Designing a minibinder against methylated-DNA--[protein]-cysteine S-methyltransferase

The target is methylated-DNA--[protein]-cysteine S-methyltransferase, a DNA repair protein that removes alkyl groups from guanine. The site is a largely helical surface with neighboring loops.

Target sequence: MAKKHSQKSLQKENLTSFQKRCYALLLQIPKGKVTSYGELARALKTPGFRAVGRCVGANPFAPEIPCHRVVRSDGNLGGYSGGLSKKRALLKQEGIEIQSGKVSDFREHFHSFR

Starting binder, 66 residues: SAEEERAIGGLNPRNLAEYKIIMIFVDVALMDMVEAGLISKAQAREWRREAIRRIADALKERQRRQ

Predicted structure:
Amino acid sequence: MAKKHSQKSLQKENLTSFQKRCYALLLQIPKGKVTSYGELARALKTPGFRAVGRCVGANPFAPEIPCHRVVRSDGNLGGYSGGLSKKRALLKQEGIEIQSGKVSDFREHFHSFR
Amino acid sequence: SAEEERAIGGLNPRNLAEYKIIMIFVDVALMDMVEAGLISKAQAREWRREAIRRIADALKERQRRQ
Repeated sequence: MAKKHSQKSLQKENLTSFQKRCYALLLQIPKGKVTSYGELARALKTPGFRAVGRCVGANPFAPEIPCHRVVRSDGNLGGYSGGLSKKRALLKQEGIEIQSGKVSDFREHFHSFR
Repeated sequence: SAEEERAIGGLNPRNLAEYKIIMIFVDVALMDMVEAGLISKAQAREWRREAIRRIADALKERQRRQ
């Protein structure tokens, strides 16, 4: 079993306003769907692609806040704090096939925040 | 805050995690209302205190029933 419980004893997660808006958007991504860092930046109304990436990677509530559902605009998985094999496993559990490091049928699985 | 800590004291780890996720939505809604001019920052702080009490009470009630 995962050892995620040992980190919770140090929780004092004072999330910034940017983090709260980011994680609220992540919570909207349905199981079986993914979005891109670019779409997330668009929905946050920020050109700061690096800041979005850092925010997603710093998620202290994975996988409950589903940062594993964020991928690159070409469907490439990119990174995940728990490692790419775990990201792949989580996405496969949700019905998303991964081929050559990319989401299969990316357009069909894509979630837009509008 | 000391008031928030008192309200959520006694929640088990699962309910505490759920509380924190729920508060993300509450905080985003309050921030949006302040930015839109619908409420003041002072009103947002007061509404937040009430939300904390209601959410914590609901989670404690569910915890007691289990």

The binder's second helix faces the target. Its Lys20, Ile21, Ile24, Phe25, Val28 and Met31 lie against the site, while its Asp27, Asp32 and Glu35 form salt bridges. Every structure and binding effect here is computed rather than measured. Each step mutates the parent sequence, meaning the best design so far.

Step 1. What happens when binder Lys20 goes to Tyr, Phe25 to Lys and Gln43 to Glu?

Result: A large predicted loss, with no reliable bound arrangement. Phe25 covers target Ala24 and Leu27 in the parent, so losing its ring may matter, but the three mutations cannot be separated here.

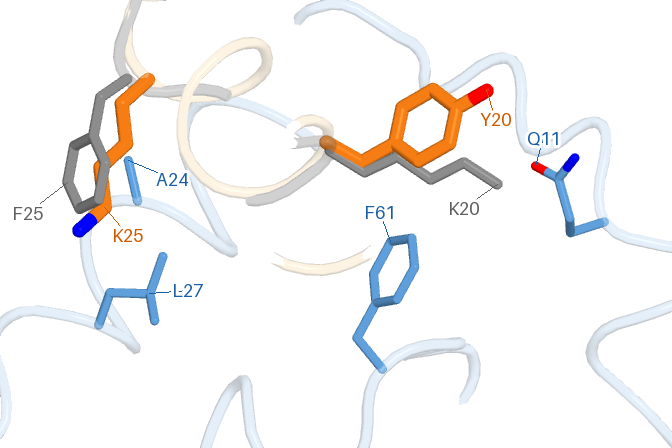
Lys20 to Tyr and Phe25 to Lys on the parent's pose, with old side chains gray, new ones orange, and target Ala24, Leu27 and Phe61 blue. In every panel, a dashed line is a polar contact in that particular model; a bond that most other predictions lack is treated as absent in the text.

Step 2. What about binder Ile21 to Leu, Phe25 to Glu and Asp32 to Asn?

Result: The set is predicted to destabilize the complex severely. The binder cannot be placed with confidence, perhaps because both residues touching target Leu27 change while a charge paired with target Arg21 disappears.

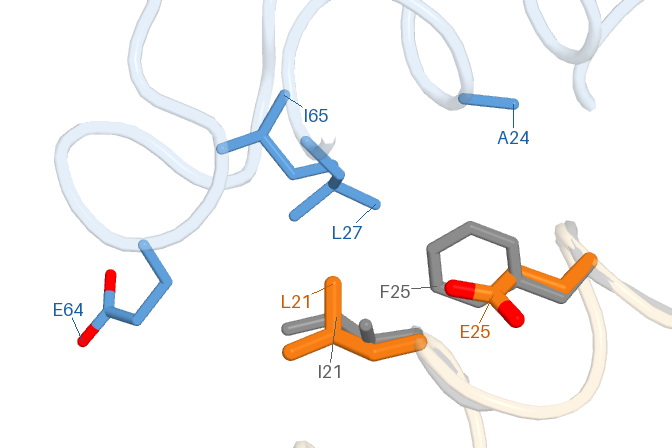
Ile21 to Leu and Phe25 to Glu on the parent's pose, near target Ala24 and Leu27.

Step 3. How does binder Lys20 to Tyr fare alone?

Result: It is predicted to be beneficial. Both side chains touch target Phe61, but an aromatic ring probably suits that partner better. Binder Ala17 now meets Phe61 too, and binder Ile21 reaches target Glu64. This becomes the parent sequence, and suggests that the loss in step 1 involves the other mutations.

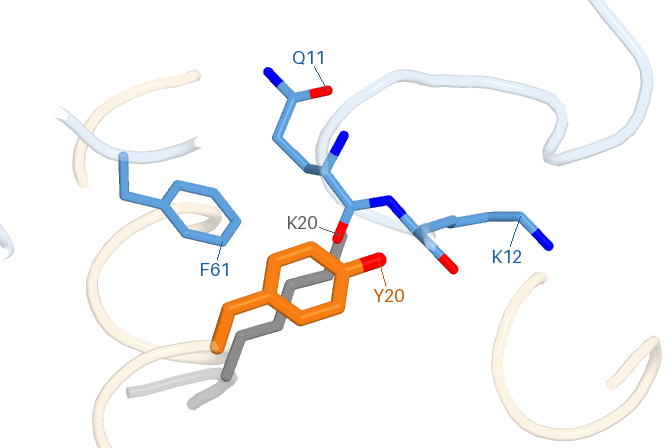
Lys20 to Tyr, with target Gln11, Lys12 and Phe61.

Step 4. What follows from binder Glu5 to Tyr, Ile8 to Leu and Asp32 to Asn?

Result: A predicted loss. Tyr5 gains a contact with target Gln11, position 8 stays off the interface, and binder Ala17 leaves target Phe61. Neutral Asn32 offers target Arg21 a hydrogen bond in place of a salt bridge, a plausible cost.

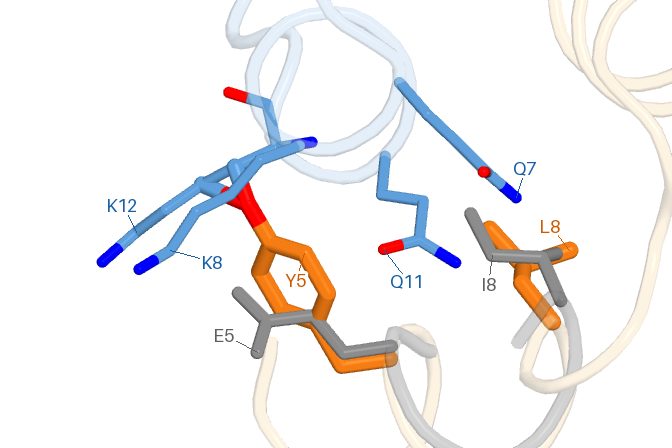
Glu5 to Tyr and Ile8 to Leu, near target Gln7 and Gln11.

Step 5. What do binder Ile21 to Ser, Ala42 to Glu and Gln43 to Glu do?

Result: They are predicted to be very harmful, leaving no dependable pose. Only Ile21 has steady contacts in the parent, with target Leu27, Glu64 and Ile65. Small, polar serine probably cannot fill that largely nonpolar space.

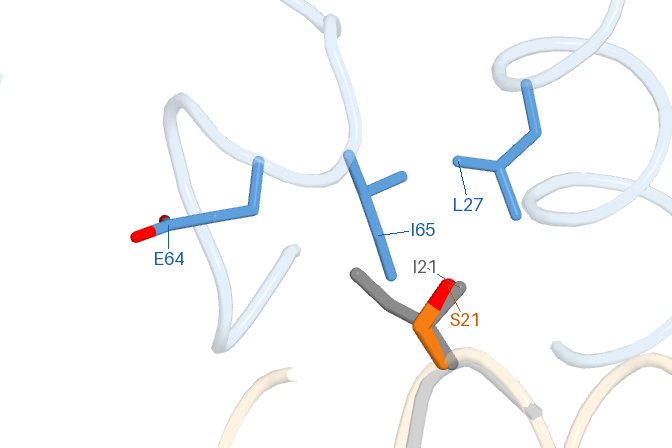
Ile21 to Ser on the parent's pose, with target Leu27, Glu64 and Ile65.

Step 6. How do binder Ala7 to Leu and Phe25 to Met compare with the parent?

Result: The pair is predicted to stabilize the complex. In this parent Phe25 touches only target Leu27, whereas flexible Met25 also reaches Ala24. Binder Ile21 gains target Phe61 and binder Val28 gains target Ala24, though binder Met31 loses target Lys20. Leu7 has no steady partner, so methionine is the likelier, but unproven, cause. Both mutations are carried forward.

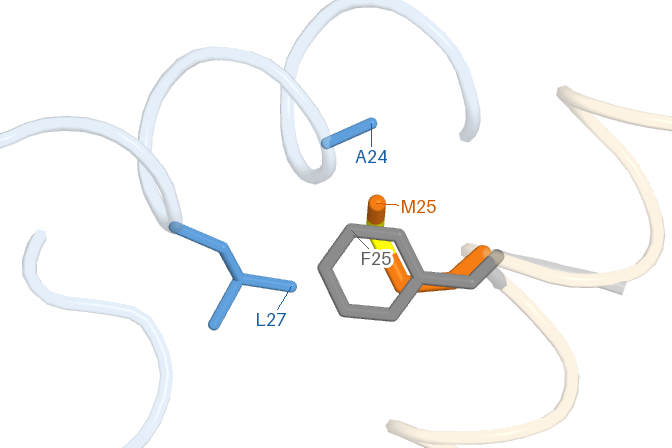
Phe25 to Met, beside target Ala24 and Leu27.

Step 7. What comes of binder Glu4 to Gln, Tyr20 to Asn and Asp32 to Glu?

Result: They are predicted to be strongly deleterious. Asn20 keeps target Phe61 but loses tyrosine's contacts with target Lys12 and Glu13. Glu32, despite its charge, only grazes target Arg21, which also loses binder Val28. Position 4 has no steady contact, so the other two mutations are the likelier causes.

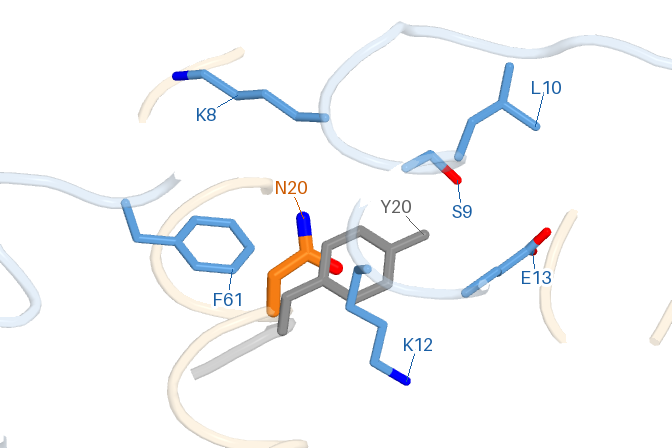
Tyr20 to Asn, with target Lys12, Glu13 and Phe61.

Step 8. What about binder Gly9 to Lys, Ala17 to Leu and Trp47 to Lys?

Result: A predicted gain. Leu17 keeps alanine's contact with target Phe61 and extends to Glu64, although binder Ile21 loses Phe61 and binder Met25 loses target Ala24. Neither lysine steadily touches the target. Fuller packing at position 17 may explain the gain, but is not tested alone. All three join the parent sequence.

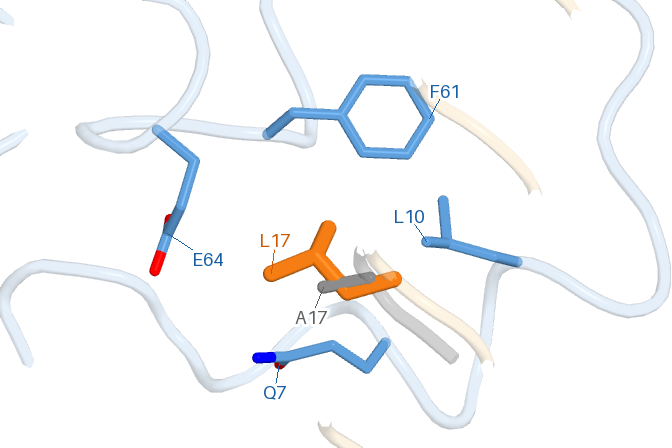
Ala17 to Leu, near target Phe61 and Glu64.

Step 9. What happens with binder Asp27 to Tyr and Val28 to Tyr?

Result: The predicted loss is large, and no convincing pose remains. Asp27's salt bridge to target Lys20 is removed, and tyrosine may be too bulky where Val28 fits against target Lys20, Arg21 and Ala24.

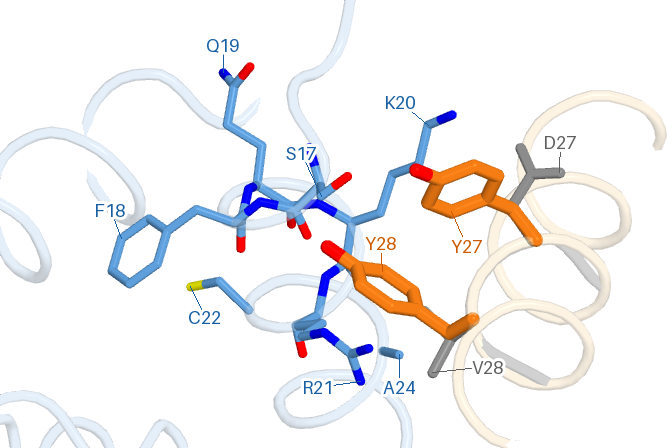
Asp27 to Tyr and Val28 to Tyr on the parent's pose, with target Lys20, Arg21 and Ala24.

Step 10. How does binder Leu17 to Phe fare?

Result: It is predicted to be harmful. The ring retains target Phe61 and Glu64 and adds His5. Despite other new contacts, binder Ile24 loses target Tyr23 and Phe61, and binder Met25 loses target Leu27. The larger side chain may disturb packing farther along the helix.

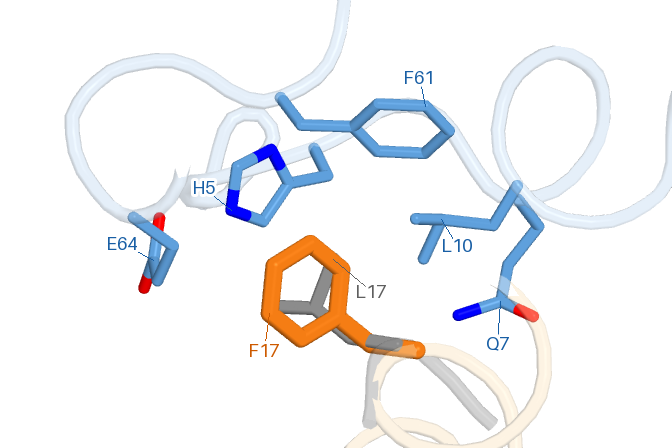
Leu17 to Phe, with target His5, Phe61 and Glu64.

Step 11. What does binder Tyr20 to Leu do?

Result: It is predicted to destabilize the complex. In the current parent, Tyr20 rests against target Leu10 and Phe61 and hydrogen bonds to Leu10's backbone. Leucine keeps the packing but cannot make that bond, and binder Ile24 loses target Tyr23. New contacts from binder Leu11 and Leu16 apparently do not compensate.

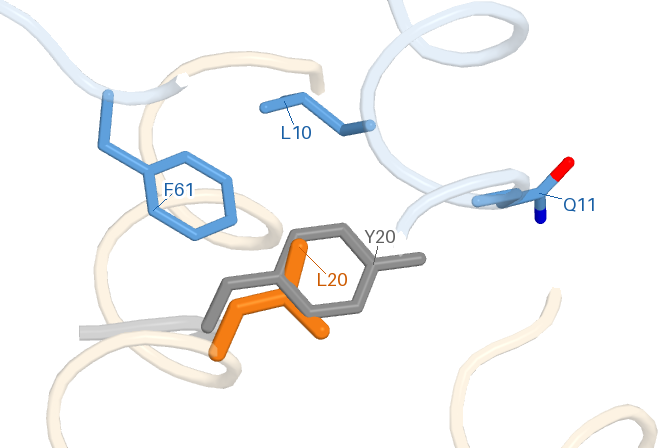
Tyr20 to Leu, near target Leu10 and Phe61.

Step 12. What about binder Tyr20 to Ile with Glu35 to His?

Result: The pair is predicted to be deleterious. Ile20 likewise packs without the hydrogen bond, His35 gives up the salt bridge to target Arg21, and binder Ile24 loses target Tyr23 and Phe61. Either mutation could contribute.

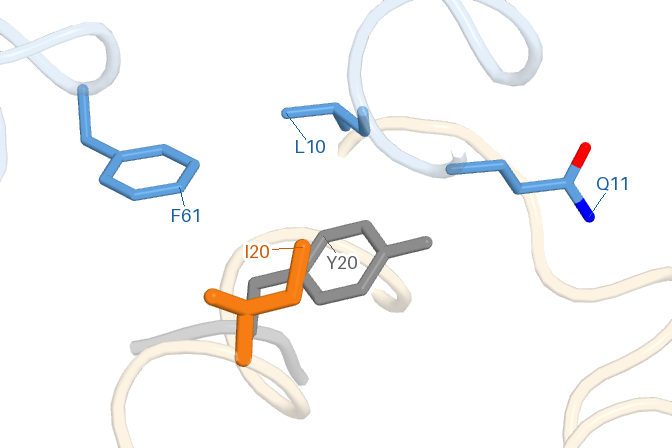
Tyr20 to Ile, near target Leu10 and Phe61.

Step 13. What follows from binder Leu17 to Glu, Asp27 to Pro and Asp32 to Thr?

Result: A large predicted loss, without a trustworthy pose. Glu17 would bring a like charge toward target Glu64, proline tends to break helices, and salt bridges to target Lys20 and Arg21 are removed. Any of these might be responsible.

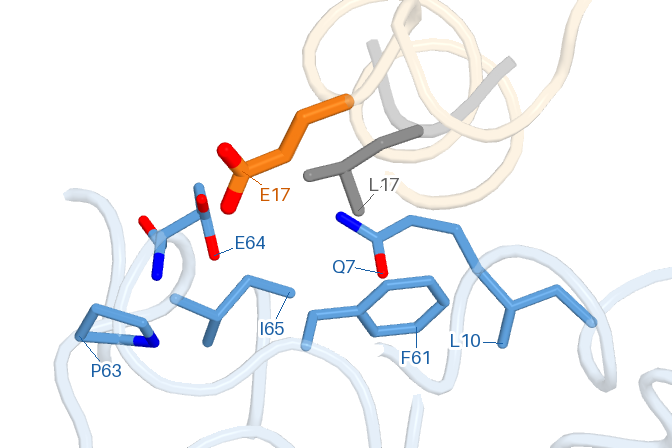
Leu17 to Glu on the parent's pose, with target Phe61 and Glu64.

Step 14. How do binder Leu16 to Glu and Met25 to Lys fare?

Result: They are predicted to be roughly neutral, and the parent sequence stays. Position 16 has no steady contact, Lys25 only brushes target Leu27 where methionine packs, and binder Glu5 nears the like-charged target Glu13. The contacts do not explain this tolerance.

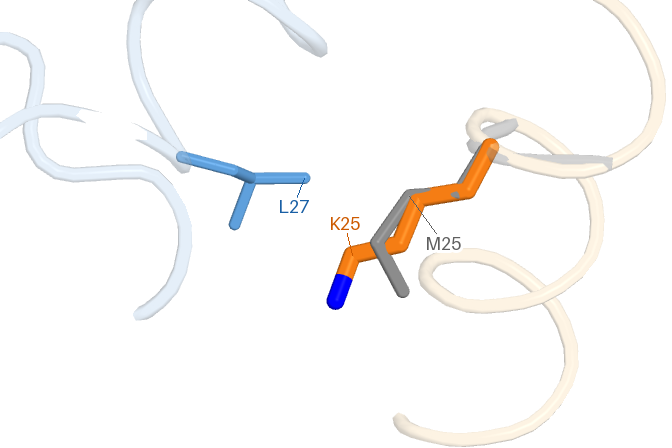
Met25 to Lys, beside target Leu27.

Step 15. What comes of binder Tyr20 to Trp and Val28 to Glu?

Result: They are predicted to be very harmful, and the binder's placement becomes uncertain. Tryptophan is larger and lacks tyrosine's hydroxyl, while glutamate may bury a charge against target Ala24 despite the basic residues nearby. Neither effect is isolated.

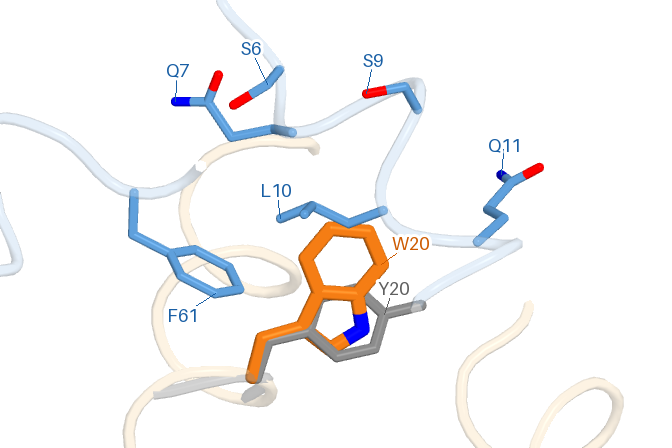
Tyr20 to Trp on the parent's pose, with target Leu10 and Phe61.

Step 16. What does binder Ile24 to Ser do?

Result: It is predicted to destabilize the complex greatly, leaving no reliable pose. Ile24 sits among target Leu15, Lys20, Tyr23 and Phe61. As the only change, its replacement points to a hydrophobic anchor that serine cannot supply.

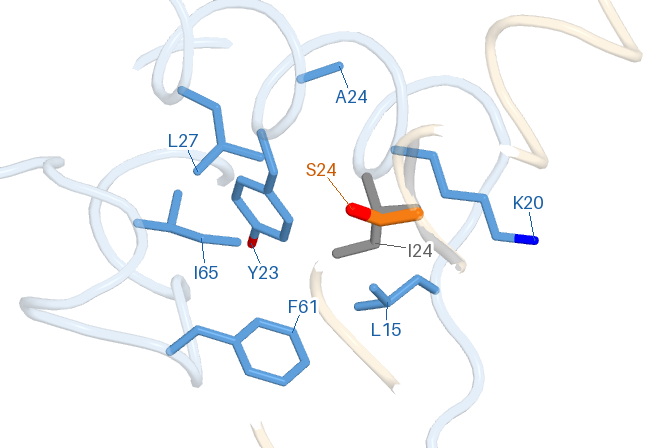
Ile24 to Ser on the parent's pose, with target Leu15, Lys20, Tyr23 and Phe61.

The best design comes from step 8 and is a large predicted gain over the start. It carries Ala7 to Leu, Gly9 to Lys, Ala17 to Leu, Lys20 to Tyr, Phe25 to Met and Trp47 to Lys.

Final binder: SAEEERLIKGLNPRNLLEYYIIMIMVDVALMDMVEAGLISKAQAREKRREAIRRIADALKERQRRQ

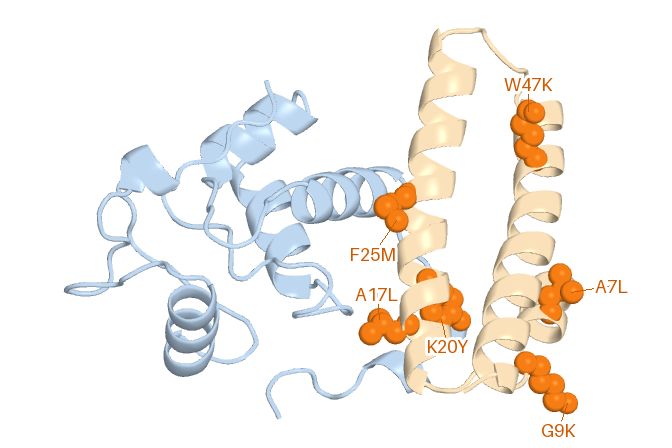
The final complex, with the target pale blue, the binder pale orange and side chains that differ from the start as orange spheres.

The predictions favor a helix with a hydrophobic face and acidic residues toward one end. Single mutations support binder Ile24 as an anchor, Tyr20 for a ring against target Phe61 and a hydrogen bond to target Leu10, and leucine over phenylalanine at position 17. Combined mutations suggest keeping binder Ile21 and Val28 nonpolar and moderate in size, Asp27 opposite target Lys20, and Asp32 and Glu35 opposite target Arg21. Binder position 25 suits methionine but appears more forgiving. The predictions disfavor small polar or charged replacements at the central packing positions, excess bulk, and removal of the salt bridges.